Worked Example: Single-Site and Paired Mutations in a Minibinder Against a DUF2007 Domain-Containing Protein

The target is a DUF2007 domain-containing protein from Gammaproteobacteria, shown here as a sequence that may be only one domain of it.

Target sequence: MKLVYTHESKILVDSVRLLLEENGISTTLRNEFSSSAVGELSPIDTWPEVWVDEHSYLRATKVIDAMNSQIEERAWRCSGCGEENEATFEICWNCLKERVE

The binder is a 94-residue minibinder built from three helices.

Starting binder sequence: NIMLEKAIRKLIKELKILISILKIVKEGREKGDPEYSEEIVATIRKKIAAALLKIVIRFEKIIKKMGPSKKAKKLRKEFEKENEKIIKLVRALQ

Predicted starting complex, target first:
């Protein structure tokens, strides 16, 4: 098995796992409860991890990379006010008009 | 920051739309509606999983820009509640 994704955000890791599974890639989640520990007796804070079989690793990486490419597009210009917005905003931060594709 | 909060609330609204779609699909399956074949439902689950991941990525970037605060913590809690509903509904349709 190989590690394909890890992040401090549990919801992000859970969402990656769901996407991989819906694309026919079996996953194993590790460290899913590390953040629920109370006190100093827990392991050092470890991020949740998504693992796949070695034969699925390249396909899993491609699915994740395709999603990141969509999120890392260029900044966009609001059609309503002309304000430049970061690619991650779905609405203009200046006038709140929705992004036009 | 009021602009960042509005962006987060829009993402939460998008999650609620996905939940509404999933509930319609679940009800259609339970009624035996032939439009919701296993193949159609699997396609819907795949599309929703992709949309969910995009929304979560955007959320994490925006909430990080807000920085730590009581408001950011409240918004994260609200977002996570809706996110958990989606994951549960998608898995129920598997």
């Amino acid at each position: 098995m190989k590690l394909v994704y890890t992040h401090e955000s549990k919801i992000l890791v859970d969402s990656v796992r769901l996407l991989l599974e819906e694309n026919g890639i079996s996953t194993t989640l590790r460290n899913e409860f590390s953040s629920s520990a109370v006190g100093e007796l827990s392991p050092i804070d470890t991020w949740p991890e998504v693992w796949v079989d070695e034969h699925s690793y390249l396909r899993a990486t491609k699915v994740i990379d395709a999603m990141n490419s969509q999120i890392e597009e260029r900044a966009w210009r609001c059609s309503g006010c002309g304000e430049e917005n970061e690619a991650t905003f779905e609405i203009c931060w200046n006038c709140l008009k929705e992004r036009v594709e | 920051n009021i602009m960042l909060e509005k962006a987060i609330r829009k993402l939460i609204k998008e999650l609620k739309i996905l939940i509404s779609i999933l509930k319609i699909v679940k009800e259609g399956r339970e009624k035996g509606d032939p439009e919701y074949s296993e193949e159609i439902v699997a396609t819907i689950r795949k599309k929703i999983a992709a949309a969910l991941l995009k929304i979560v990525i955007r959320f994490e970037k925006i909430i990080k820009k807000m920085g730590p605060s009581k408001k950011a913590k409240k918004l994260r809690k609200e977002f996570e509640k809706e996110n958990e509903k989606i994951i549960k509904l998608v898995r129920a349709l598997q």

Structures and outcomes alike are computed predictions of interface quality, and no experiment stands behind them.

In the starting model, the binder's helix 2 lies along the middle of the site. Its A49, L53 and V56 meet an apolar patch on the target's helices formed by I11, L12, V16, L18 and L19, while its R45 and K46 reach the target's E22 and N23 at the edge of that patch. Further along, the binder's K54 meets the target's M67 and Q70. The binder's helix 1 contributes M3 and A7, which touch the target's loop residues W93 and F89. Its helix 3 sets F79, E80 and N83 against the target's I11, and V90 against L18 and E22. Each candidate below is compared with the parent sequence, meaning the best design so far.

Candidate 1. Introduced into the parent sequence, A50S is predicted to produce no net change in binding to the target. Residue 50 is on the binder's helix 2, where the alanine makes only slight contact with the target's L19 and M67. The serine makes the same slight contact. Serine is nearly as small as alanine, and its added hydroxyl finds no recorded partner, which probably explains the even result. The parent keeps A50.

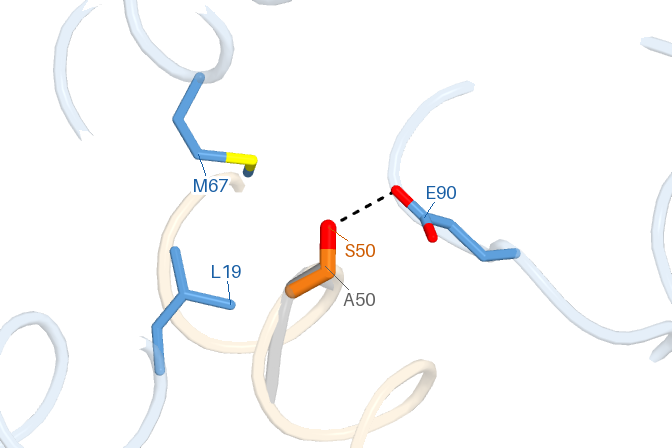
Close-up of A50S, with the old binder laid onto the new pose: old side chain gray, new one orange, and the target's L19, M67 and E90 blue. These views use one predicted model apiece and draw its polar contacts as dashes; the text follows the consensus of the predictions, so the two can differ.

Candidate 2. On the matter of K6A together with K46Q, predicted binding is unaffected. K6, on helix 1, has no steady target contact before or after. K46, on helix 2, touches the target's E22 and N23 and hydrogen-bonds to N23; Q46 loses that bond and keeps only light contact with L19 and E22. Elsewhere, the binder's E60 gains contact with the target's L12, and its K65 forms a salt bridge with the target's E83. These gains may offset the loss, though the pair was not separated. Neither mutation is carried forward.

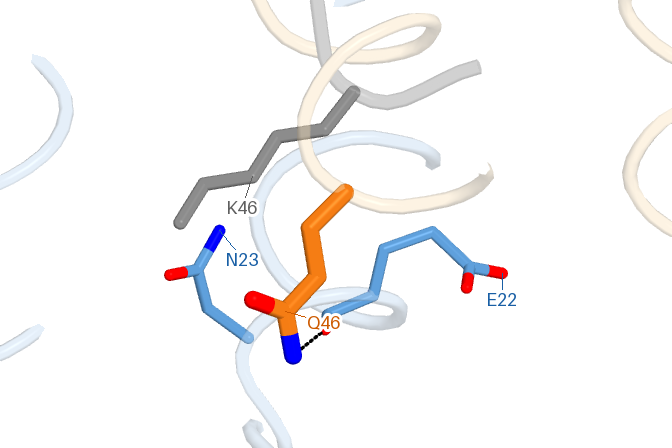
Close-up of K46Q, with the target's E22 and N23 drawn.

Candidate 3. Once the variant carrying K54G and V56L is adopted, the binder is predicted to bind the target much more loosely. Both positions are on helix 2. K54 touches the target's M67, Q70 and I71 and hydrogen-bonds to Q70, whereas G54 has no side chain and retains only traces of contact with M67 and I71. L56 keeps V56's contacts with the target's I11 and L12 and adds S15. The contacts therefore point towards the glycine as the likelier source of the loss, but the mutations came together and the blame cannot be assigned. The parent stays unchanged.

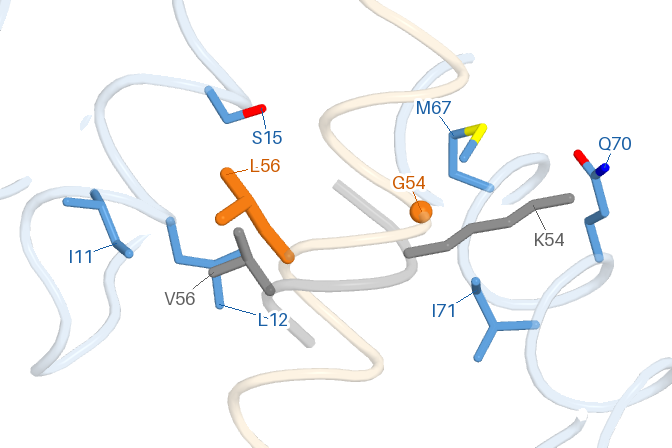
Close-up of K54G and V56L, with the target's I11, L12, S15, M67, Q70 and I71 drawn.

Candidate 4. Introduced into the parent sequence, K6E is predicted to produce no net change in binding to the target. This reverses the charge at a helix 1 position that has no steady target contact with either residue. The binder's A50 and A51 gain contacts with the target's E90 and F89, without a net benefit. A side chain this far from the target probably has little direct say in binding. K6 remains in the parent.

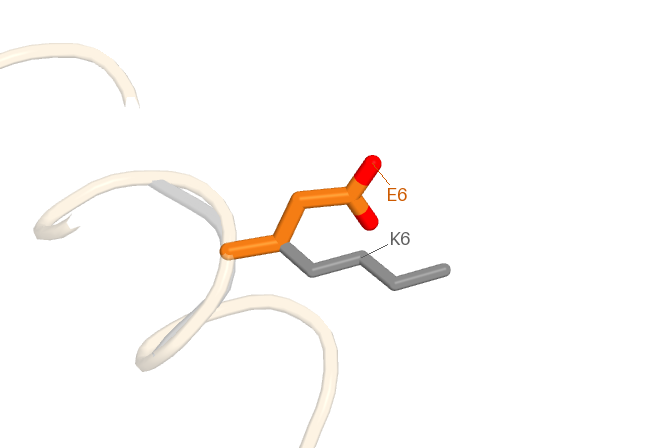
Close-up of K6E, with the old binder laid onto the new pose; no target residue is close enough to be drawn.

Candidate 5. On the matter of A49I, predicted binding suffers. A49 sits on helix 2 against the target's L18, L19 and E22, and I49 touches the same three residues. The difference appears nearby: the binder's K46 loses its contact and hydrogen bond with the target's N23, and K54 loses M67, while I87 gains D14. Isoleucine is apolar like alanine but much bulkier, so crowding at a close contact is a plausible cause. The parent retains A49.

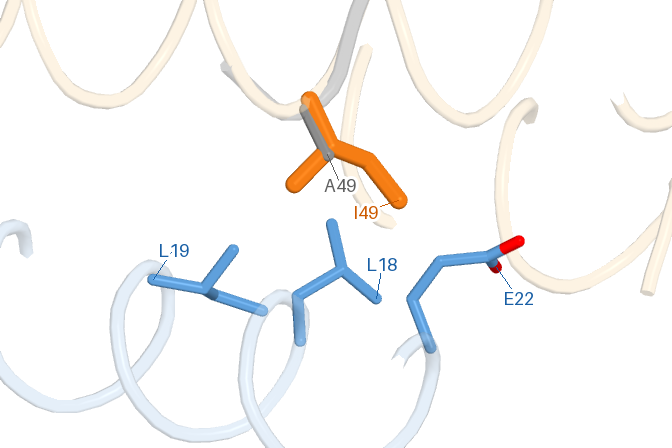
Close-up of A49I, with the old binder laid onto the new pose and the target's L18, L19 and E22 drawn.

Candidate 6. Once the E80D variant is adopted, the binder is predicted to bind the target much more loosely. E80 is on helix 3, beside the target's I11, and D80 still touches that isoleucine. The neighboring N83, however, loses its own contact with I11. Aspartate keeps the negative charge but holds it on a shorter side chain, which may suit this apolar neighbor less well. The recorded contacts alone hardly account for so large a drop. E80 stays.

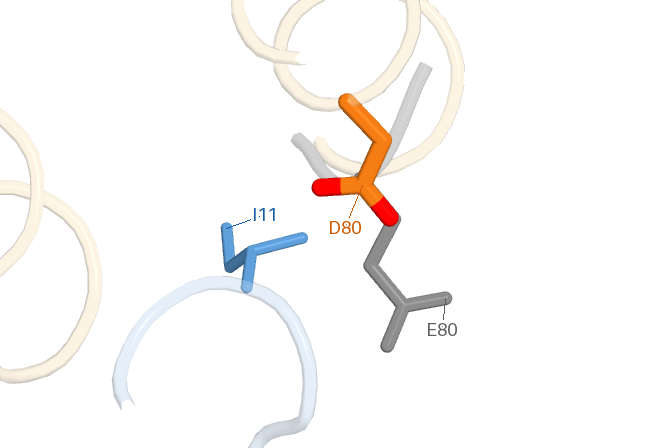
Close-up of E80D, with the target's I11 drawn.

Candidate 7. Introduced into the parent sequence, I19V together with A51S is predicted to produce a gain in binding to the target. Residue 19, on helix 1, has no steady target contact as isoleucine or valine. Residue 51, on helix 2, has none as alanine, but the serine's side chain hydrogen-bonds to the backbone of the target's T88 and E90. The binder's T43 and K47 also gain contacts with the target's E98, the latter a salt bridge, and I44 reaches I91; L53 loses L19. The new polar contacts make A51S the likelier contributor, but the pair was never split. Both mutations enter the parent.

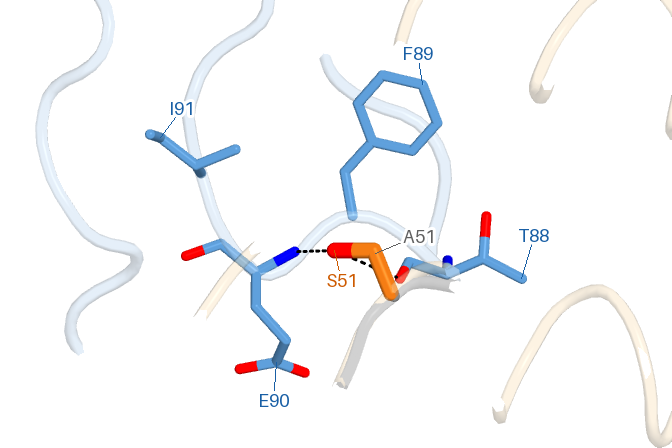
Close-up of A51S, with the old binder laid onto the new pose and the target's T88, F89, E90 and I91 drawn.

Candidate 8. On the matter of E80V, predicted binding is unaffected. V80 replaces a charged side chain on helix 3 with an apolar one and still touches the target's I11. The binder's N83 gains a hydrogen bond to the target's S15 and I87 gains D14, while Q94 loses its hydrogen bond to E22. An apolar residue is a natural neighbor for isoleucine, so the negative charge is probably not essential here. The parent keeps E80.

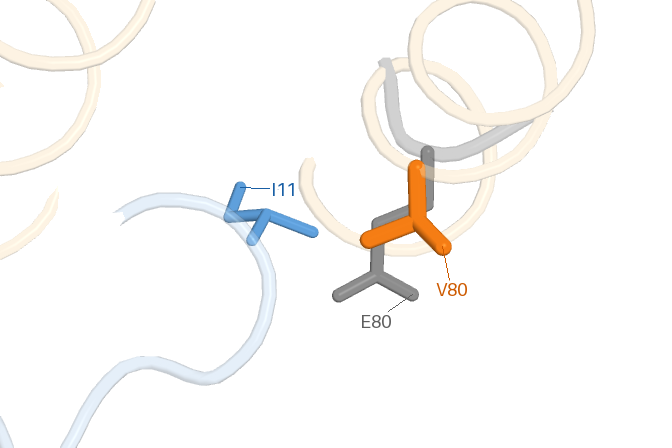
Close-up of E80V, with the target's I11 drawn.

Candidate 9. Once the R58L variant is adopted, the binder is predicted to bind the target more loosely. On helix 2, R58 forms a salt bridge with the target's E73 and touches T88; L58 touches E86 instead, and the whole pose shifts. The binder's N1 and M3 gain contacts with the target's W93 and I91, but K10 loses its salt bridge with E86. Leucine cannot pair with the acidic residues in this region, a likely part of the cost. R58 is retained.

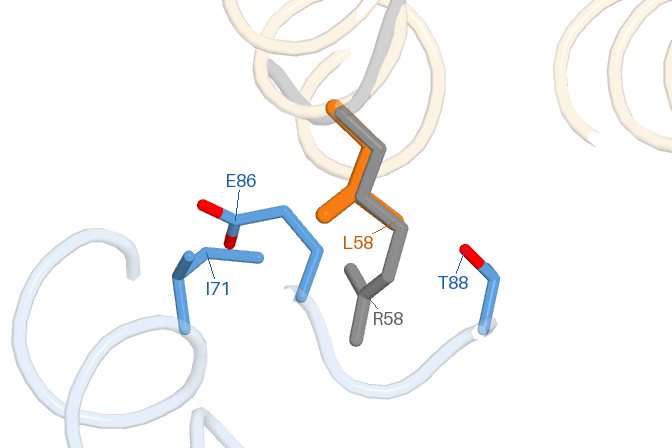
Close-up of R58L, with the old binder laid onto the new pose and the target's I71, E86 and T88 drawn.

Candidate 10. Introduced into the parent sequence, I40E together with R58F is predicted to produce a loss in binding to the target. Residue 40, on helix 2, has no steady target contact in either form. F58 gives up R58's contacts with the target's E73 and T88 for I71, E84, N85 and E86, and the pose shifts again. The binder's K10 loses its salt bridge with E86. An aromatic ring among mostly polar and acidic residues seems a poor match, although I40E may share the blame. Neither mutation is kept.

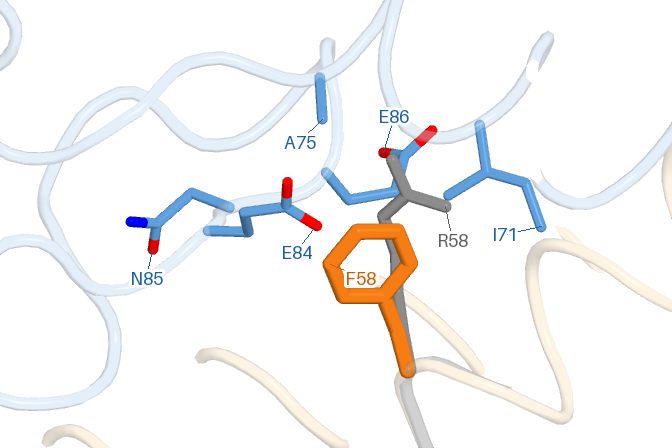
Close-up of R58F, with the old binder laid onto the new pose and the target's I71, A75, E84, N85 and E86 drawn.

Candidate 11. On the matter of N83H, predicted binding is unaffected. N83, on helix 3, lies only lightly against the target's I11 and S15. H83 makes fuller contact with I11, and its side chain hydrogen-bonds to the backbone of I11 and to S15. The binder's L52 and I87 also gain contacts with S15 and L18. Why these additions bring no predicted benefit is not clear from the contacts. The parent keeps N83.

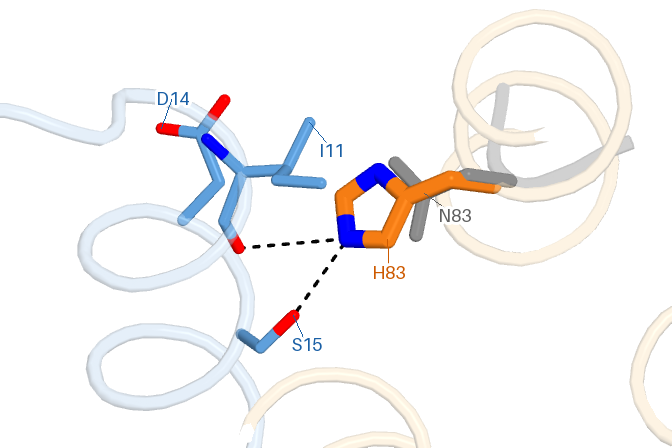
Close-up of N83H, with the target's I11, D14 and S15 drawn.

Candidate 12. Once the I55L variant is adopted, the binder is predicted to bind the target more loosely. I55, on helix 2, touches the target's T88, and L55 has no steady target contact. The pose shifts: the binder's N1 and M3 gain contacts around the target's W93, F89 and I91, while K10 loses its salt bridge with E86. Leucine and isoleucine match in size and polarity, so the difference probably lies in side-chain shape. I55 stays in the parent.

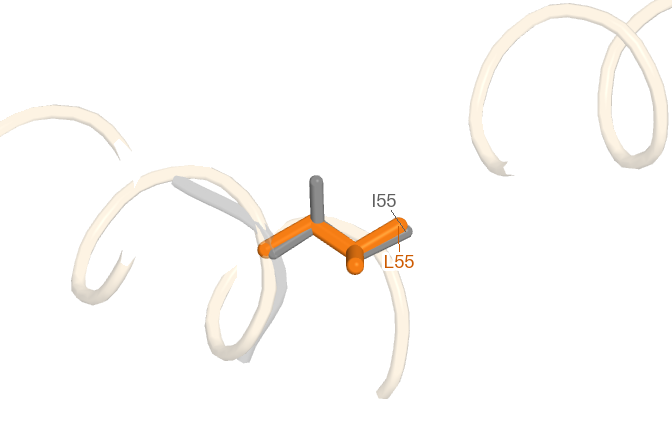
Close-up of I55L, with the old binder laid onto the new pose; no target residue is close enough to be drawn.

Candidate 13. Introduced into the parent sequence, S51L is predicted to produce a large loss in binding to the target. The side chain of S51, on helix 2, hydrogen-bonds to the backbone of the target's T88 and E90; L51 has no steady target contact. The pose shifts, and on helix 1 the binder's K10 and E14 lose their polar links to the target's E86 and T88. Leucine is larger and cannot hydrogen-bond through its side chain, so it probably fails here on both counts. S51 remains.

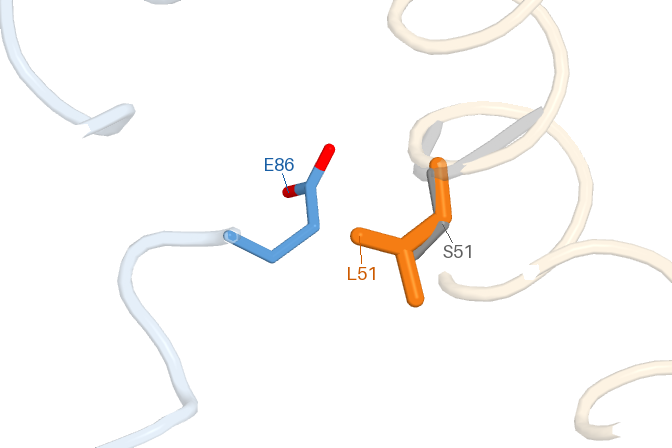
Close-up of S51L, with the old binder laid onto the new pose and the target's E86 drawn.

Candidate 14. On the matter of T43R, predicted binding improves. T43, on helix 2, touches the target's E98, and R43 keeps that contact while adding a salt bridge. The binder's E60 also gains contact with the target's I11, though S51 loses its hydrogen bond to the backbone of T88. Positive arginine facing negative glutamate is a simple charge match and the likeliest reason for the gain. T43R joins the parent.

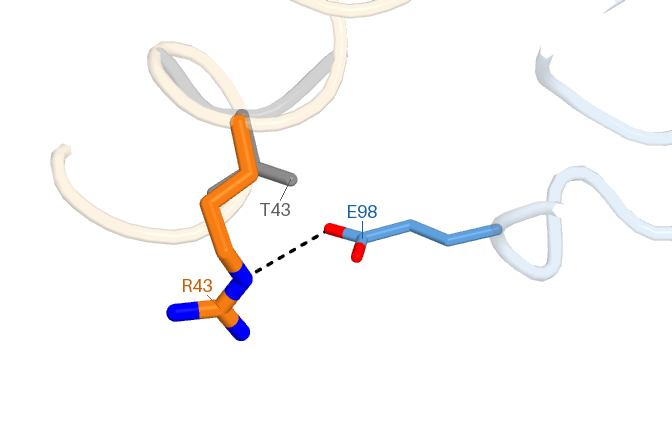
Close-up of T43R, with the target's E98 drawn.

Candidate 15. Once the N83H variant is adopted, this time in the parent carrying R43, the binder is predicted to bind the target as before. H83 again hydrogen-bonds to the target's S15 and to the backbone of I11. In this setting the binder's A50 loses contact with the target's E90, and E60 loses I11. Those losses may cancel the new bonds, though the same mutation was also neutral without them. N83 is kept once more.

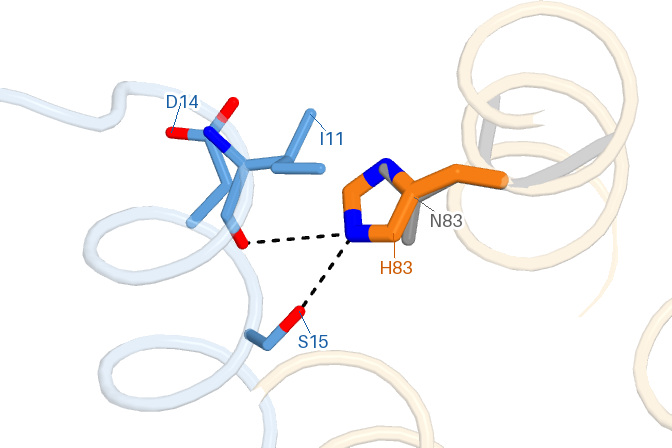
Close-up of N83H in the newer parent, with the target's I11, D14 and S15 drawn.

Candidate 16. Introduced into the parent sequence, R58E is predicted to produce no net change in binding to the target. In this parent R58 touches the target's T88, with no salt bridge recorded; E58 lies only loosely near I71 and T88, and the binder's E60 loses I11. Reversing the charge beside an acidic stretch might be expected to hurt, and the contacts do not explain why it does not. At least E58 stays polar, unlike the leucine and phenylalanine tried earlier. The parent retains R58.

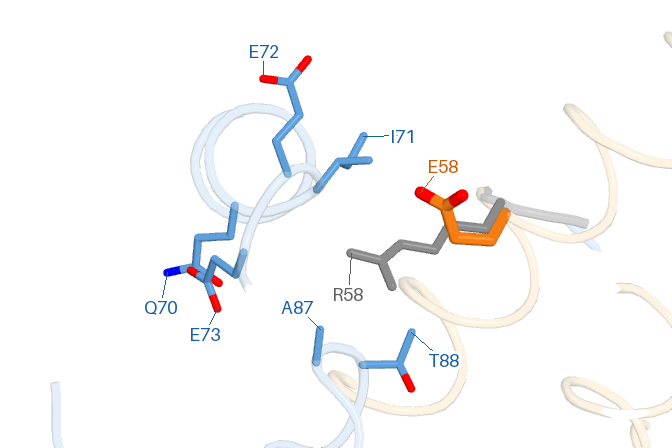
Close-up of R58E, with the target's Q70, I71, E72, E73, A87 and T88 drawn.

Candidate 17. On the matter of I24R, predicted binding improves. I24, on helix 1, has no steady target contact, whereas the side chain of R24 hydrogen-bonds to the backbone of the target's W93 and N94. The binder's E60 loses its contact with I11. A long, polar side chain probably turns an idle position into a useful one. I24R is carried forward.

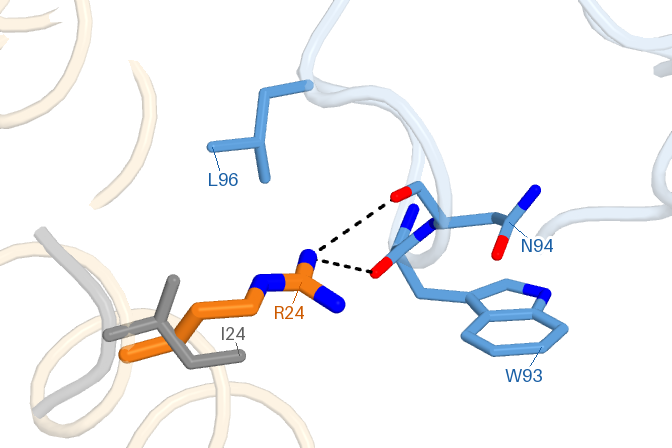
Close-up of I24R, with the target's W93, N94 and L96 drawn.

The best design overall is therefore the starting sequence with I19V, I24R, T43R and A51S. It is predicted to be far better than the start, with a confidently modelled interface.

Final binder sequence: NIMLEKAIRKLIKELKILVSILKRVKEGREKGDPEYSEEIVARIRKKIAASLLKIVIRFEKIIKKMGPSKKAKKLRKEFEKENEKIIKLVRALQ

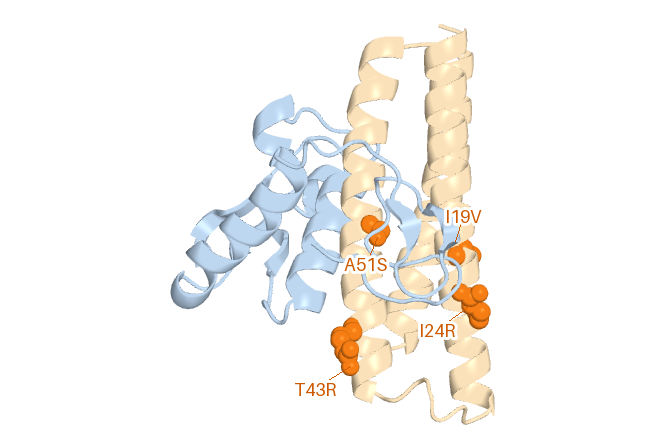
The whole final complex, with the target pale blue, the binder pale orange, and the side chains that differ from the start shown as orange spheres.

What does this target want from a binder? The predictions favor a helix 2 that fits closely against the target's apolar patch. At position 49 they favor small alanine over bulky isoleucine. L53 and V56 also line this patch in the final model, but L53 was never varied and V56 changed only alongside K54. Position 54 is best left as lysine, which reaches M67, Q70 and E90, with the caution that its glycine replacement was tested only in a pair.

Around the target's acidic loops, the predictions favor polar side chains with a definite partner. Arginine at 43 pairs with E98, and arginine at 24 reaches the backbone of W93 and N94. Serine at 51 reaches the backbone of E90; leucine there is strongly disfavored, although the original gain from serine arrived together with I19V. Position 58 tolerates arginine or glutamate, while leucine does worse, as does phenylalanine in its pair. Position 55 favors isoleucine over leucine, even though both are apolar.

On helix 3, beside the target's I11, position 80 accepts glutamate or valine but not aspartate, and position 83 accepts asparagine or histidine equally. An extra hydrogen bond is thus no guarantee of a better prediction. Positions without target contact, such as 6, offer little by simple exchange unless, as at 24, the new side chain can reach the target. The main things to avoid are added bulk at 49, apolar side chains at 51 and 58, and any change that costs helix 1 its contacts with the target's E86.